User: Which surface of the very short patch repair endonuclease does this antibody Fv cover?

Target: MPDIVNKSKRKEMMAGIRSKNTRPELLIRQQLFARGFRYRLHRKDLPGKPDIILKRYNAVIFINGCFWHCHNCHLFKWPQTRQEFWEKKIMSNTLRDGKNYALLKENGWRVLVIWECSLKGKFKQDLSHLMSKIEQWIFSDSEYDNIQGIY

Starting design: VH: EVQLVESGPALVKPTQTLTLTCSFSGFSLSTSLVVVSWIRQPPGKALEWLALIAKDDDLDYITYSSSLKTRLTISKDTSKSQVVLTMTNMDPVDTATYYCARLSLLGRGRPIPLGLWGRGTLVTVSS VL: QPVLTQPPSASGTPGQRVTISCSGSSSIIGNDGISWYQQVPGTAPKLLIYGNNRRPSGVPDRFSGSKSATSASLAISGLQSEDEADYYCAAIDKILSGPTVFGGGTKLTVL

Modelled complex:
């Protein structure tokens, strides 16, 4: 029997493999669009390549994985093996984040970081409440903030 | 046990350039990533951060205190596992104990804390 | 102008609970971690608290930290004579991961 799956099943399997396109990023973008915000994606010329760019508000949004960016939350756990490799990689990511945020500020951008733990897991926020916090920040004059899970 | 040791002159005259070295002793080769800050403390006064270096093959990040940045240079001596701070145009108000400290990922947390400190070296700036 | 403000002194008797405050703008204190350092006179600072409320290995659990939008607190329960020291809060500028901003320090006296 050949190992053939139909088109619909294969698309579903590939969507699961490409989970980044069905992730919290897409959810946040859809919610912003529904609330009347218009944004840009994939500006290669911006430090750190923000996930969402709101030029009208001089604002950028990063949606950060808690492991890769060493967030102080329950989703970050030190790997048990190859600790020197992971320490170097995670430390480098953390310092690179800071460099990128500083460059964005120097160019007049406001920065919001949305942590993975606010979007999934035990301590995630209610989506409507989360979007209200994001909207409040967009309309504020705050230069920097971040949103994490409710602990 | 890993230790940081500051070295440099105990006495410097006004206008001279101060050079301080932070060396690692008892260092395990398995902890090769070096991210170092310099901090100073004038006698009886608060701690003041000066500079940070995080530099290796894949990372090139240096920052300075905004008020002192024109007087400071921080570098890594790759051959000696040392970090060097240079401060130009010294003045009596720069009299302080100078510390180097290593940033450490002590479990989980941002920001990255200063988990390991040297014992400090007193630098007096006097005619 | 100190970016982080601490009371210059605090005191307590053995066994008491003492809190030391650290205040600043929301842009500095924010949601990012606050650190606390203990400095016994004549010695280098020692990390007590990082990430607002986490203790490094070897720090007794009678030291605890907490944070609000514009302030952080270090609490010492069961105060002991060896707790007499200077205490500094620290934050990293929320925009830069490298620069550390220290509070002015609090001298704790154990009576």
């Amino acid at each position: 029997m050949p190992d053939i799956v139909n088109k619909s099943k294969r698309k579903e399997m590939m969507a699961g493999i490409r989970s980044k396109n069905t992730r919290p990023e897409l959810l946040i973008r859809q919610q912003l669009f529904a609330r009347g915000f218009r944004y840009r994606l994939h500006r290669k010329d911006l430090p750190g390549k923000p996930d969402i760019i709101l030029k009208r508000y001089n604002a950028v949004i990063f949606i950060n994985g808690c492991f890769w960016h060493c967030h102080n939350c329950h989703l970050f756990k030190w790997p048990q093996t190859r600790q020197e490799f992971w320490e170097k990689k995670i430390m480098s990511n953390t310092l690179r984040d800071g460099k990128n945020y500083a460059l964005l500020k120097e160019n007049g951008w406001r920065v919001l970081v949305i942590w993975e733990c606010s979007l999934k897991g035990k301590f995630k926020q209610d989506l409507s409440h989360l979007m209200s916090k994001i909207e409040q920040w967009i309309f504020s004059d705050s230069e920097y903030d971040n949103i994490q899970g409710i602990y | 046990e890993v230790q940081l040791v500051e070295s440099g002159p105990a006495l410097v005259k006004p206008t001279q350039t101060l050079t301080l070295t932070c060396s690692f002793s008892g260092f395990s080769l398995s902890t090769s990533l070096v991210v170092v800050s310099w901090i100073r403390q004038p006698p009886g006064k608060a701690l003041e951060w000066l500079a940070l270096i995080a530099k290796d093959d894949d990372l090139d990040y240096i920052t300075y205190s905004s008020s002192l940045k024109t007087r400071l240079t921080i570098s890594k001596d790759t051959s000696k596992s040392q970090v060097v701070l240079t401060m130009t145009n010294m003045d009596p108000v720069d009299t302080a104990t100078y510390y180097c400290a290593r940033l450490s990922l002590l479990g989980r947390g941002r920001p990255i804390p200063l988990g390991l400190w040297g014992r400090g070296t007193l630098v007096t700036v006097s005619s | 102008q100190p970016v982080l403000t601490q009371p210059p002194s605090a005191s307590g008797t053995p066994g008491q609970r003492v809190t030391i405050s650290c205040s600043g703008s929301s842009s500095i204190i924010g949601n990012d971690g606050i650190s606390w350092y203990q400095q016994v006179p004549g010695t280098a600072p020692k990390l007590l608290i990082y990430g607002n409320n986490r203790r490094p290995s070897g720090v007794p659990d009678r030291f605890s930290g907490s944070k609000s939008a514009t302030s952080a607190s270090l609490a010492i329960s069961g105060l002991q004579s060896e707790d007499e020291a200077d205490y500094y809060c620290a934050a990293i500028d929320k925009i830069l991961s490298g620069p550390t901003v220290f509070g002015g320090g609090t001298k704790l006296t154990v009576l």

Advisor: Mainly a helical face running from target E87 to K105, along with nearby loops and a strand. Numbering is sequential along each chain. Every structure and binding effect described here is a computed prediction, not a measurement.

Heavy-chain L33, V35, L105 and I112 gather around target M91, while heavy-chain D56 and D58 form salt bridges with target K88. Light-chain I95 rests on target Y101 and K105, and light-chain N31 and R54 hydrogen-bond to target N146 and N72, respectively.

User: What does heavy-chain S30->Q do?

Advisor: Predicted affinity is about the same, so the starting design stays. The CDR-H1 serine only grazes target E84, and the longer glutamine finds no lasting partner.

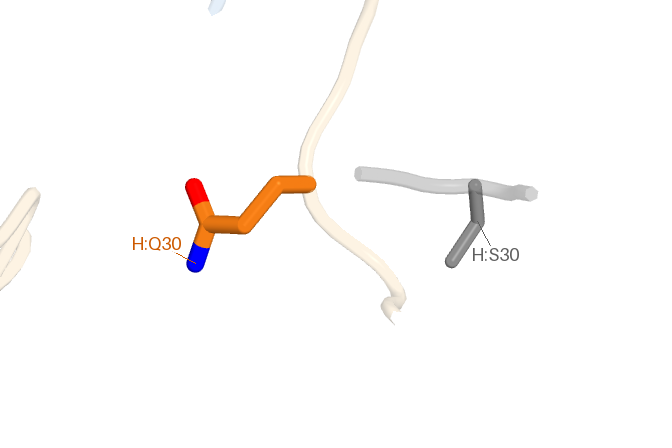
Heavy-chain S30->Q, with the old binder laid onto the new pose, the old side chain gray and the new one orange; target residues, blue elsewhere, are too distant to appear. Here and below, any dashes link polar atoms that lie close in one sampled model; a bond that most other predictions lack is treated as absent in the text.

User: And light-chain I95->W?

Advisor: The calculation favors it, making this the best design so far. In CDR-L3, tryptophan keeps isoleucine's contacts with target Y101 and K105 and also reaches target V111, E143 and Y144. Its broad ring probably helps by spanning helix and strand. Elsewhere, heavy-chain R110 gains hydrogen bonds to the backbone of target H69 and C70.

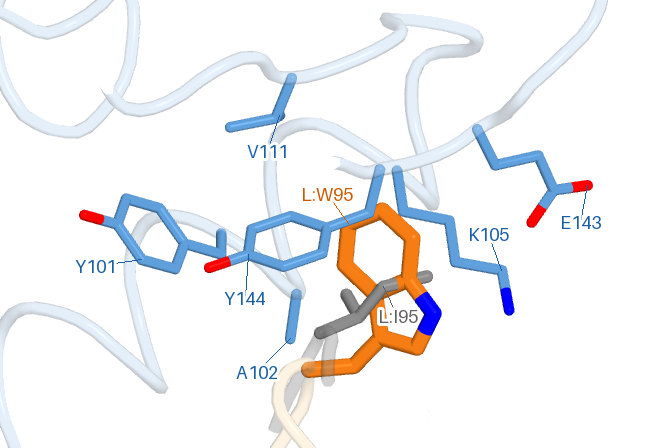
Light-chain I95->W beside target Y101, A102, K105, V111, E143 and Y144.

User: What about heavy-chain R110->K?

Advisor: By the model, this variant is less likely to bind, and it is dropped. Besides those backbone bonds, the CDR-H3 arginine makes a salt bridge with target D97 and lies against target T94 and W115. Lysine keeps the charge but here only brushes target C70 and N72, suggesting that charge alone does not secure this network.

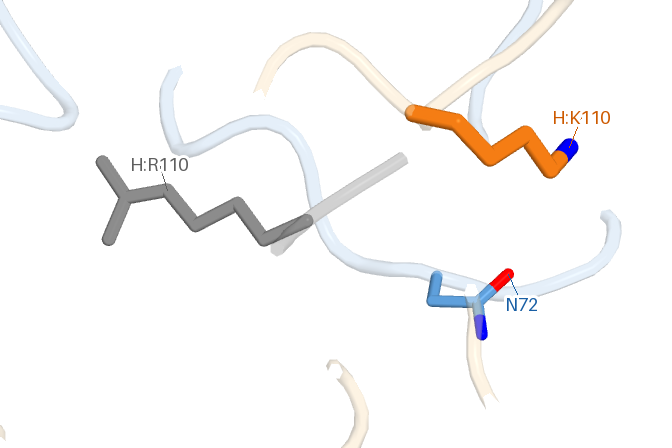
Heavy-chain R110->K near target N72, with the old binder laid onto the new pose.

User: Suppose heavy-chain R110->K comes with light-chain W95->F and S97->A?

Advisor: Together they leave predicted affinity essentially level, and none is kept. This time lysine holds the backbone bond to target C70 and contacts target T94 and W115. Phenylalanine retains tryptophan's partners except target V111, while alanine loses serine's hydrogen bond to the backbone of target T94. The cost of lysine seems to depend on its surroundings.

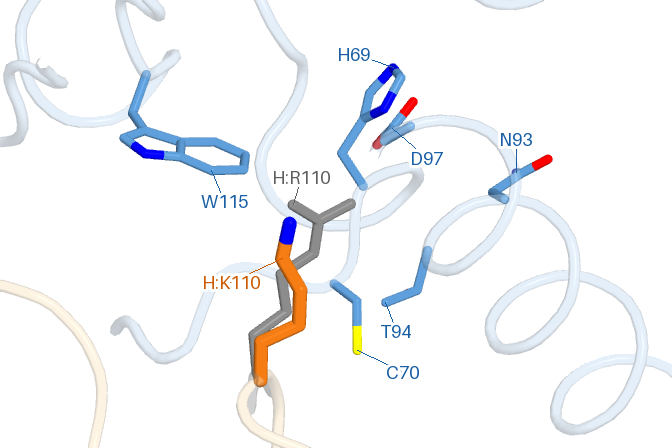
Heavy-chain R110->K among target H69, C70, N93, T94, D97 and W115.

User: How do heavy-chain S28->Y and D60->I fare with light-chain W95->S?

Advisor: They are strongly disfavored by the calculation and discarded. Beforehand, heavy-chain S28 skims target E84, heavy-chain D60 bonds through its backbone to target K99, and the tryptophan covers a wide patch. Losing that ring could matter, but the variant cannot be placed reliably on the target, so its contacts are unknown and no single mutation can be blamed.

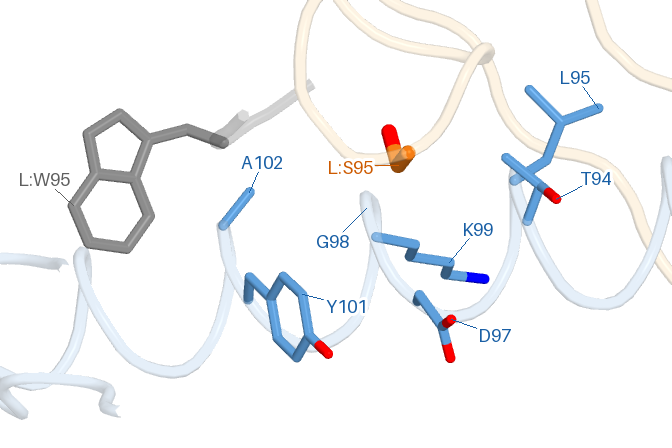
Light-chain W95->S, with the variant laid onto the earlier pose, near target residues including G98, Y101 and A102.

User: What happens with light-chain S97->F?

Advisor: Predicted affinity is much higher, and this becomes the best design so far. The CDR-L3 position trades its hydrogen bond to the backbone of target T94 for packing against target T94 and L95. The binder also repositions: heavy-chain D56 and Y61 meet target L95 and G98, respectively, and the backbone of heavy-chain G109 bonds to target W78. Burying more of the helix plausibly outweighs the losses, which include the salt bridge from heavy-chain D56 to target K88.

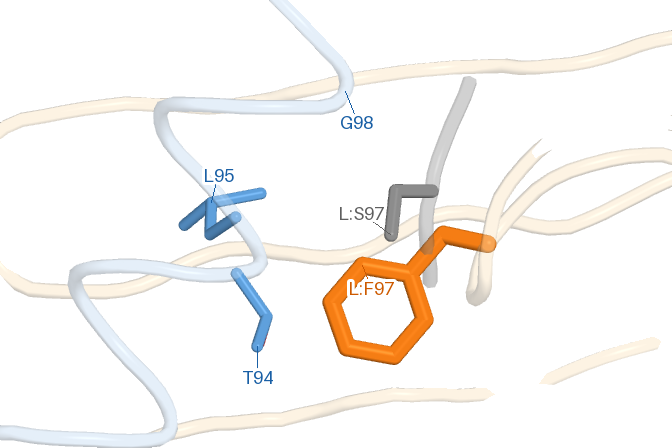
Light-chain S97->F beside target T94, L95 and G98.

User: Does heavy-chain L33->I change anything?

Advisor: The calculation has no real preference, so leucine stays. Both isomers sit against target M91 from CDR-H1, apparently offering a similar nonpolar surface.

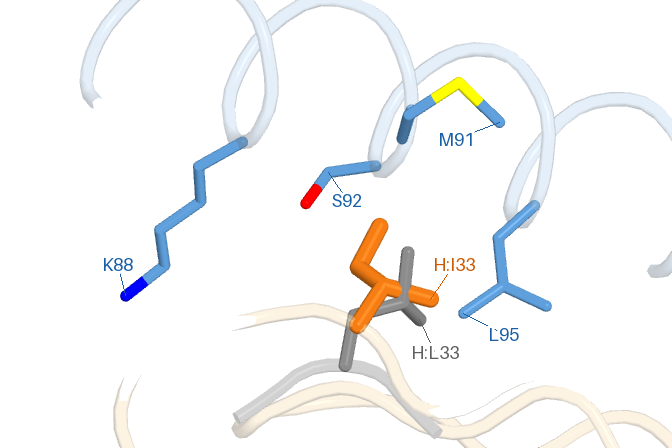
Heavy-chain L33->I with target K88, M91, S92 and L95.

User: And heavy-chain T31->E?

Advisor: It is about as likely to bind, by the model, and is not adopted. Neither residue engages the target steadily from this CDR-H1 position, so the added charge has no partner there.

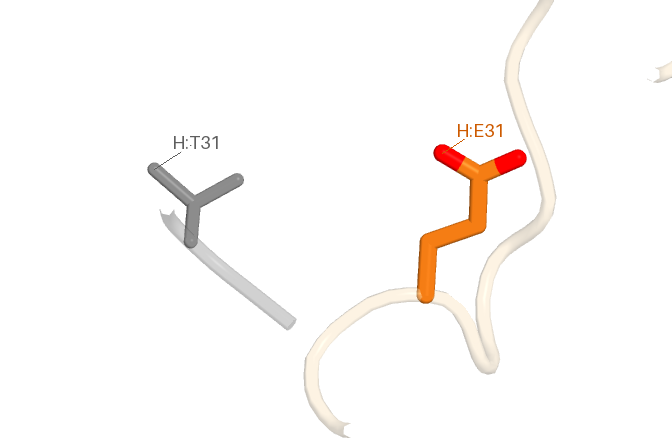
Heavy-chain T31->E, with the old binder laid onto the new pose and no target residue within range.

User: What does heavy-chain S104->G do?

Advisor: It is predicted to destabilize the complex greatly, so serine remains. Neither residue has a lasting target contact, so direct contacts do not explain this. The pose does move, and glycine's flexibility may let CDR-H3 lose a useful shape.

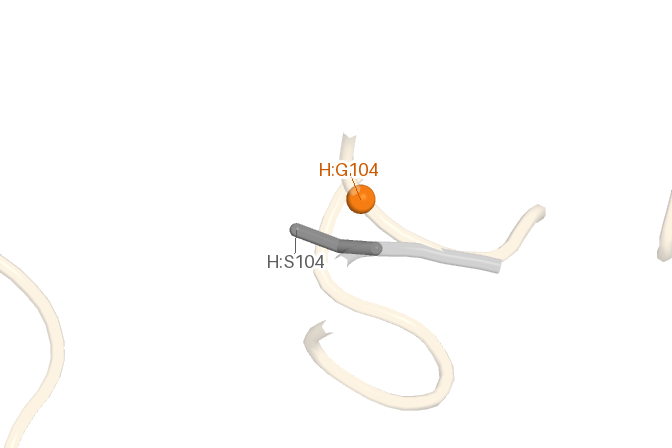
Heavy-chain S104->G, with the old binder laid onto the new pose and no target residue nearby.

User: How about light-chain S27->L?

Advisor: Predicted affinity hardly moves, and the mutation is left out. Neither side chain settles against the target from CDR-L1. Elsewhere, the backbone bond from light-chain N31 to target Q148 disappears, but so does a close approach between the positive charges of light-chain K94 and target K105, perhaps in compensation.

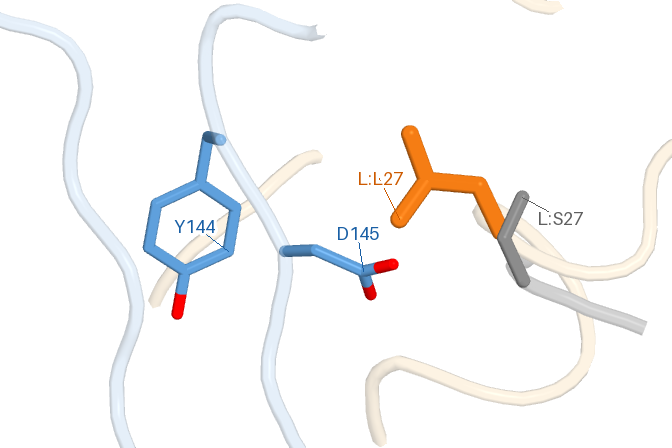
Light-chain S27->L near target Y144 and D145.

User: And light-chain G30->M?

Advisor: The calculation disfavors it, so glycine stays. Either residue bonds through its CDR-L1 backbone to target Q148. Farther away, packing around target M91 and L95 rearranges, and heavy-chain D60 loses its backbone bond to target K99. The cost may therefore be indirect.

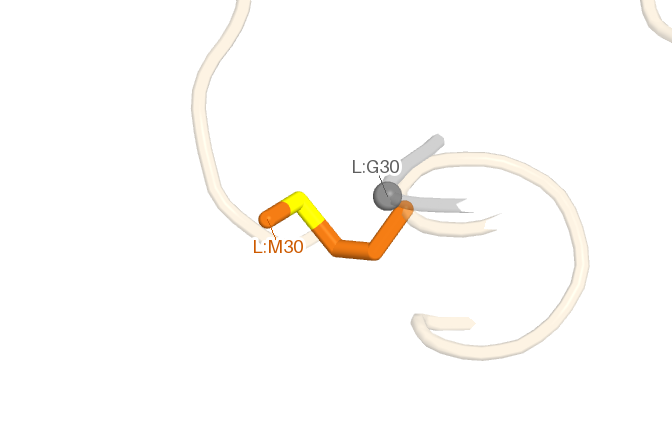
Light-chain G30->M, with no target residue close enough to draw.

User: What comes of heavy-chain D56->N, D60->F and R110->E together?

Advisor: This variant is far less likely to bind, by the model, and is set aside. In CDR-H2, asparagine preserves the contacts with target S92 and L95, but phenylalanine gives up both a salt bridge and a backbone bond to target K99. Glutamate loses arginine's bond to the backbone of target C70. Loosening two separate anchors may explain the drop, though their shares are unknown.

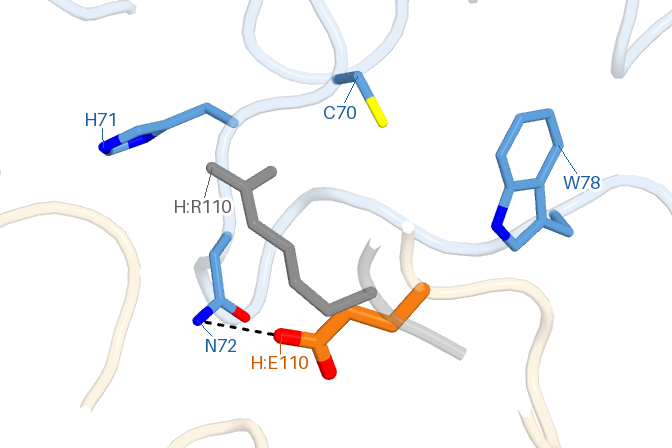
Heavy-chain R110->E beside target C70, H71, N72 and W78.

User: What about heavy-chain L33->I and D60->E with light-chain L96->F?

Advisor: They are predicted to stabilize the complex, and all three enter the best design so far. Isoleucine still meets target M91, glutamate keeps the backbone bond to target K99 without the salt bridge, and phenylalanine replaces leucine against target T94. Target M91 gains light-chain F97 as a partner and loses heavy-chain L105. A snugger fit is possible, but no one mutation can take the credit.

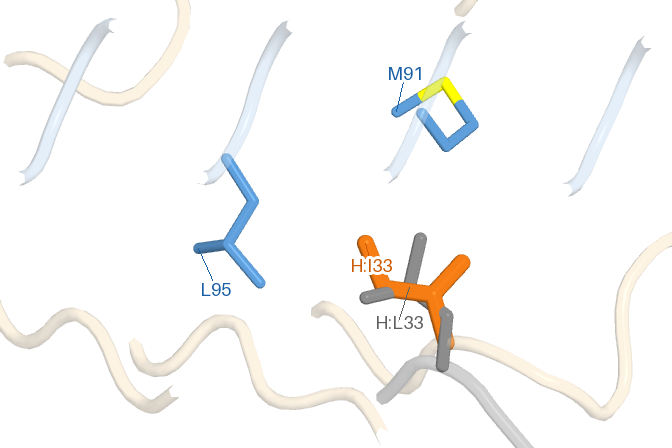
Heavy-chain L33->I next to target M91 and L95.

User: How does heavy-chain L103->R fare?

Advisor: Predicted affinity is far lower, so leucine is retained. It only lightly touches target M91 from CDR-H3, and arginine holds no contact at all. However, heavy-chain L105 and P111 come away from target E87 and W78, and light-chain F97 from target M91. A long, charged side chain probably disturbs the packing around it.

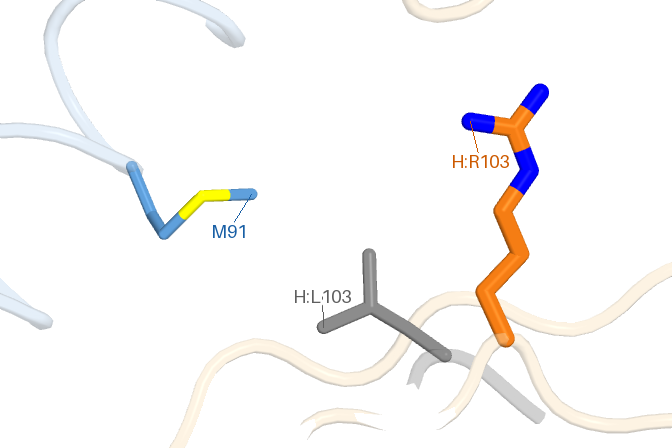
Heavy-chain L103->R near target M91.

User: And heavy-chain S32->F, I33->N and G109->A?

Advisor: The combination is disfavored by the calculation and goes no further. The two CDR-H1 positions lose their respective contacts with target K88 and M91, whereas alanine keeps glycine's backbone bond to target W78. That points toward CDR-H1 as the cause, without isolating it.

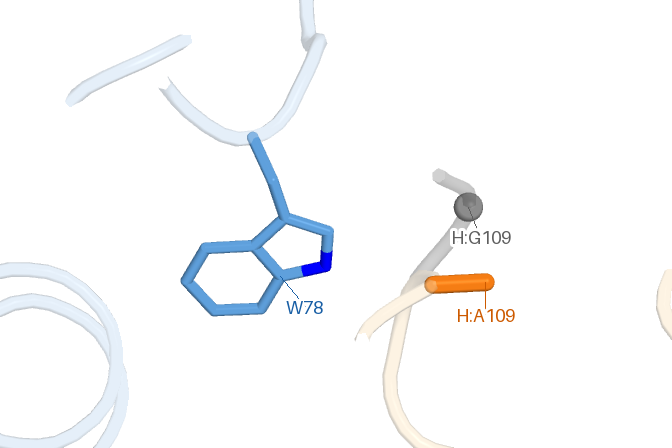
Heavy-chain G109->A beside target W78.

User: What happens with heavy-chain R110->Y plus light-chain G33->N and K94->F?

Advisor: A large destabilization is predicted, and none is carried forward. Tyrosine keeps arginine's contact with target N72 but not C70. Asparagine loses glycine's faint touch on target N72, and phenylalanine removes the like-charge pairing with target K105 but also the packing on target Y144. The binder moves, with heavy-chain Y61 and P111 losing contacts too, so the damage appears widely spread.

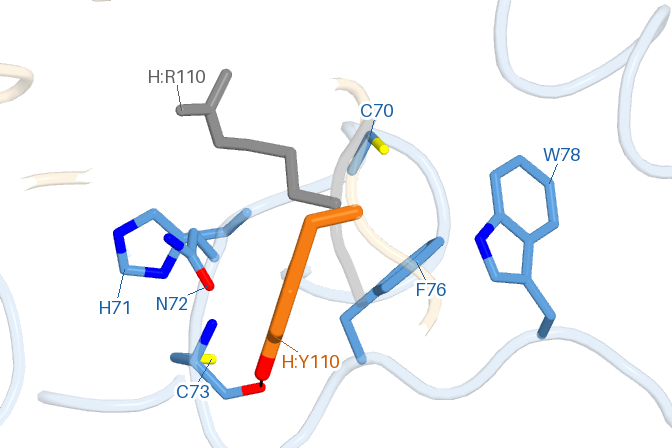
Heavy-chain R110->Y among target C70, H71, N72, C73, F76 and W78.

User: Which design is best overall?

Advisor: The one carrying heavy-chain L33->I and D60->E with light-chain I95->W, L96->F and S97->F. Its predicted affinity is far above the starting design's, and its interface is modelled with confidence.

Final design: VH: EVQLVESGPALVKPTQTLTLTCSFSGFSLSTSIVVVSWIRQPPGKALEWLALIAKDDDLEYITYSSSLKTRLTISKDTSKSQVVLTMTNMDPVDTATYYCARLSLLGRGRPIPLGLWGRGTLVTVSS VL: QPVLTQPPSASGTPGQRVTISCSGSSSIIGNDGISWYQQVPGTAPKLLIYGNNRRPSGVPDRFSGSKSATSASLAISGLQSEDEADYYCAAIDKWFFGPTVFGGGTKLTVL

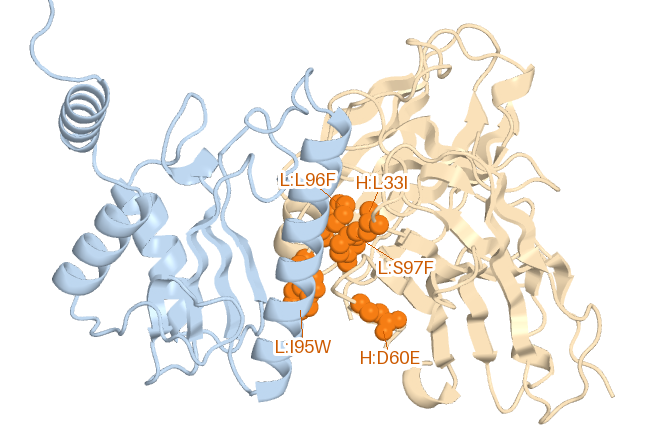
The whole final complex, with the target pale blue, the binder pale orange and side chains that differ from the start as orange spheres.

User: What does this target want from a binder?

Advisor: Above all, the predictions favor aromatic side chains in CDR-L3 along the target's helix. Light-chain W95 covers target G98, Y101, A102 and Y144, and light-chain F97 covers target M91, T94 and L95. Each is favored as a single mutation, whereas light-chain F96 is supported only in combination.

Around that core, they favor leucine or isoleucine at heavy-chain 33 against target M91, an acidic residue at heavy-chain 60 near target K99, and arginine at heavy-chain 110 by target C70 and N72. Heavy-chain L59, Y61, L105 and P111 add packing and light-chain N31 adds hydrogen bonds, though no variant tests them.

The calculations argue against glycine at heavy-chain 104, arginine at heavy-chain 103 and methionine at light-chain 30. The original residues there offer the target little or no side-chain contact, but they may hold the contacting loops in place.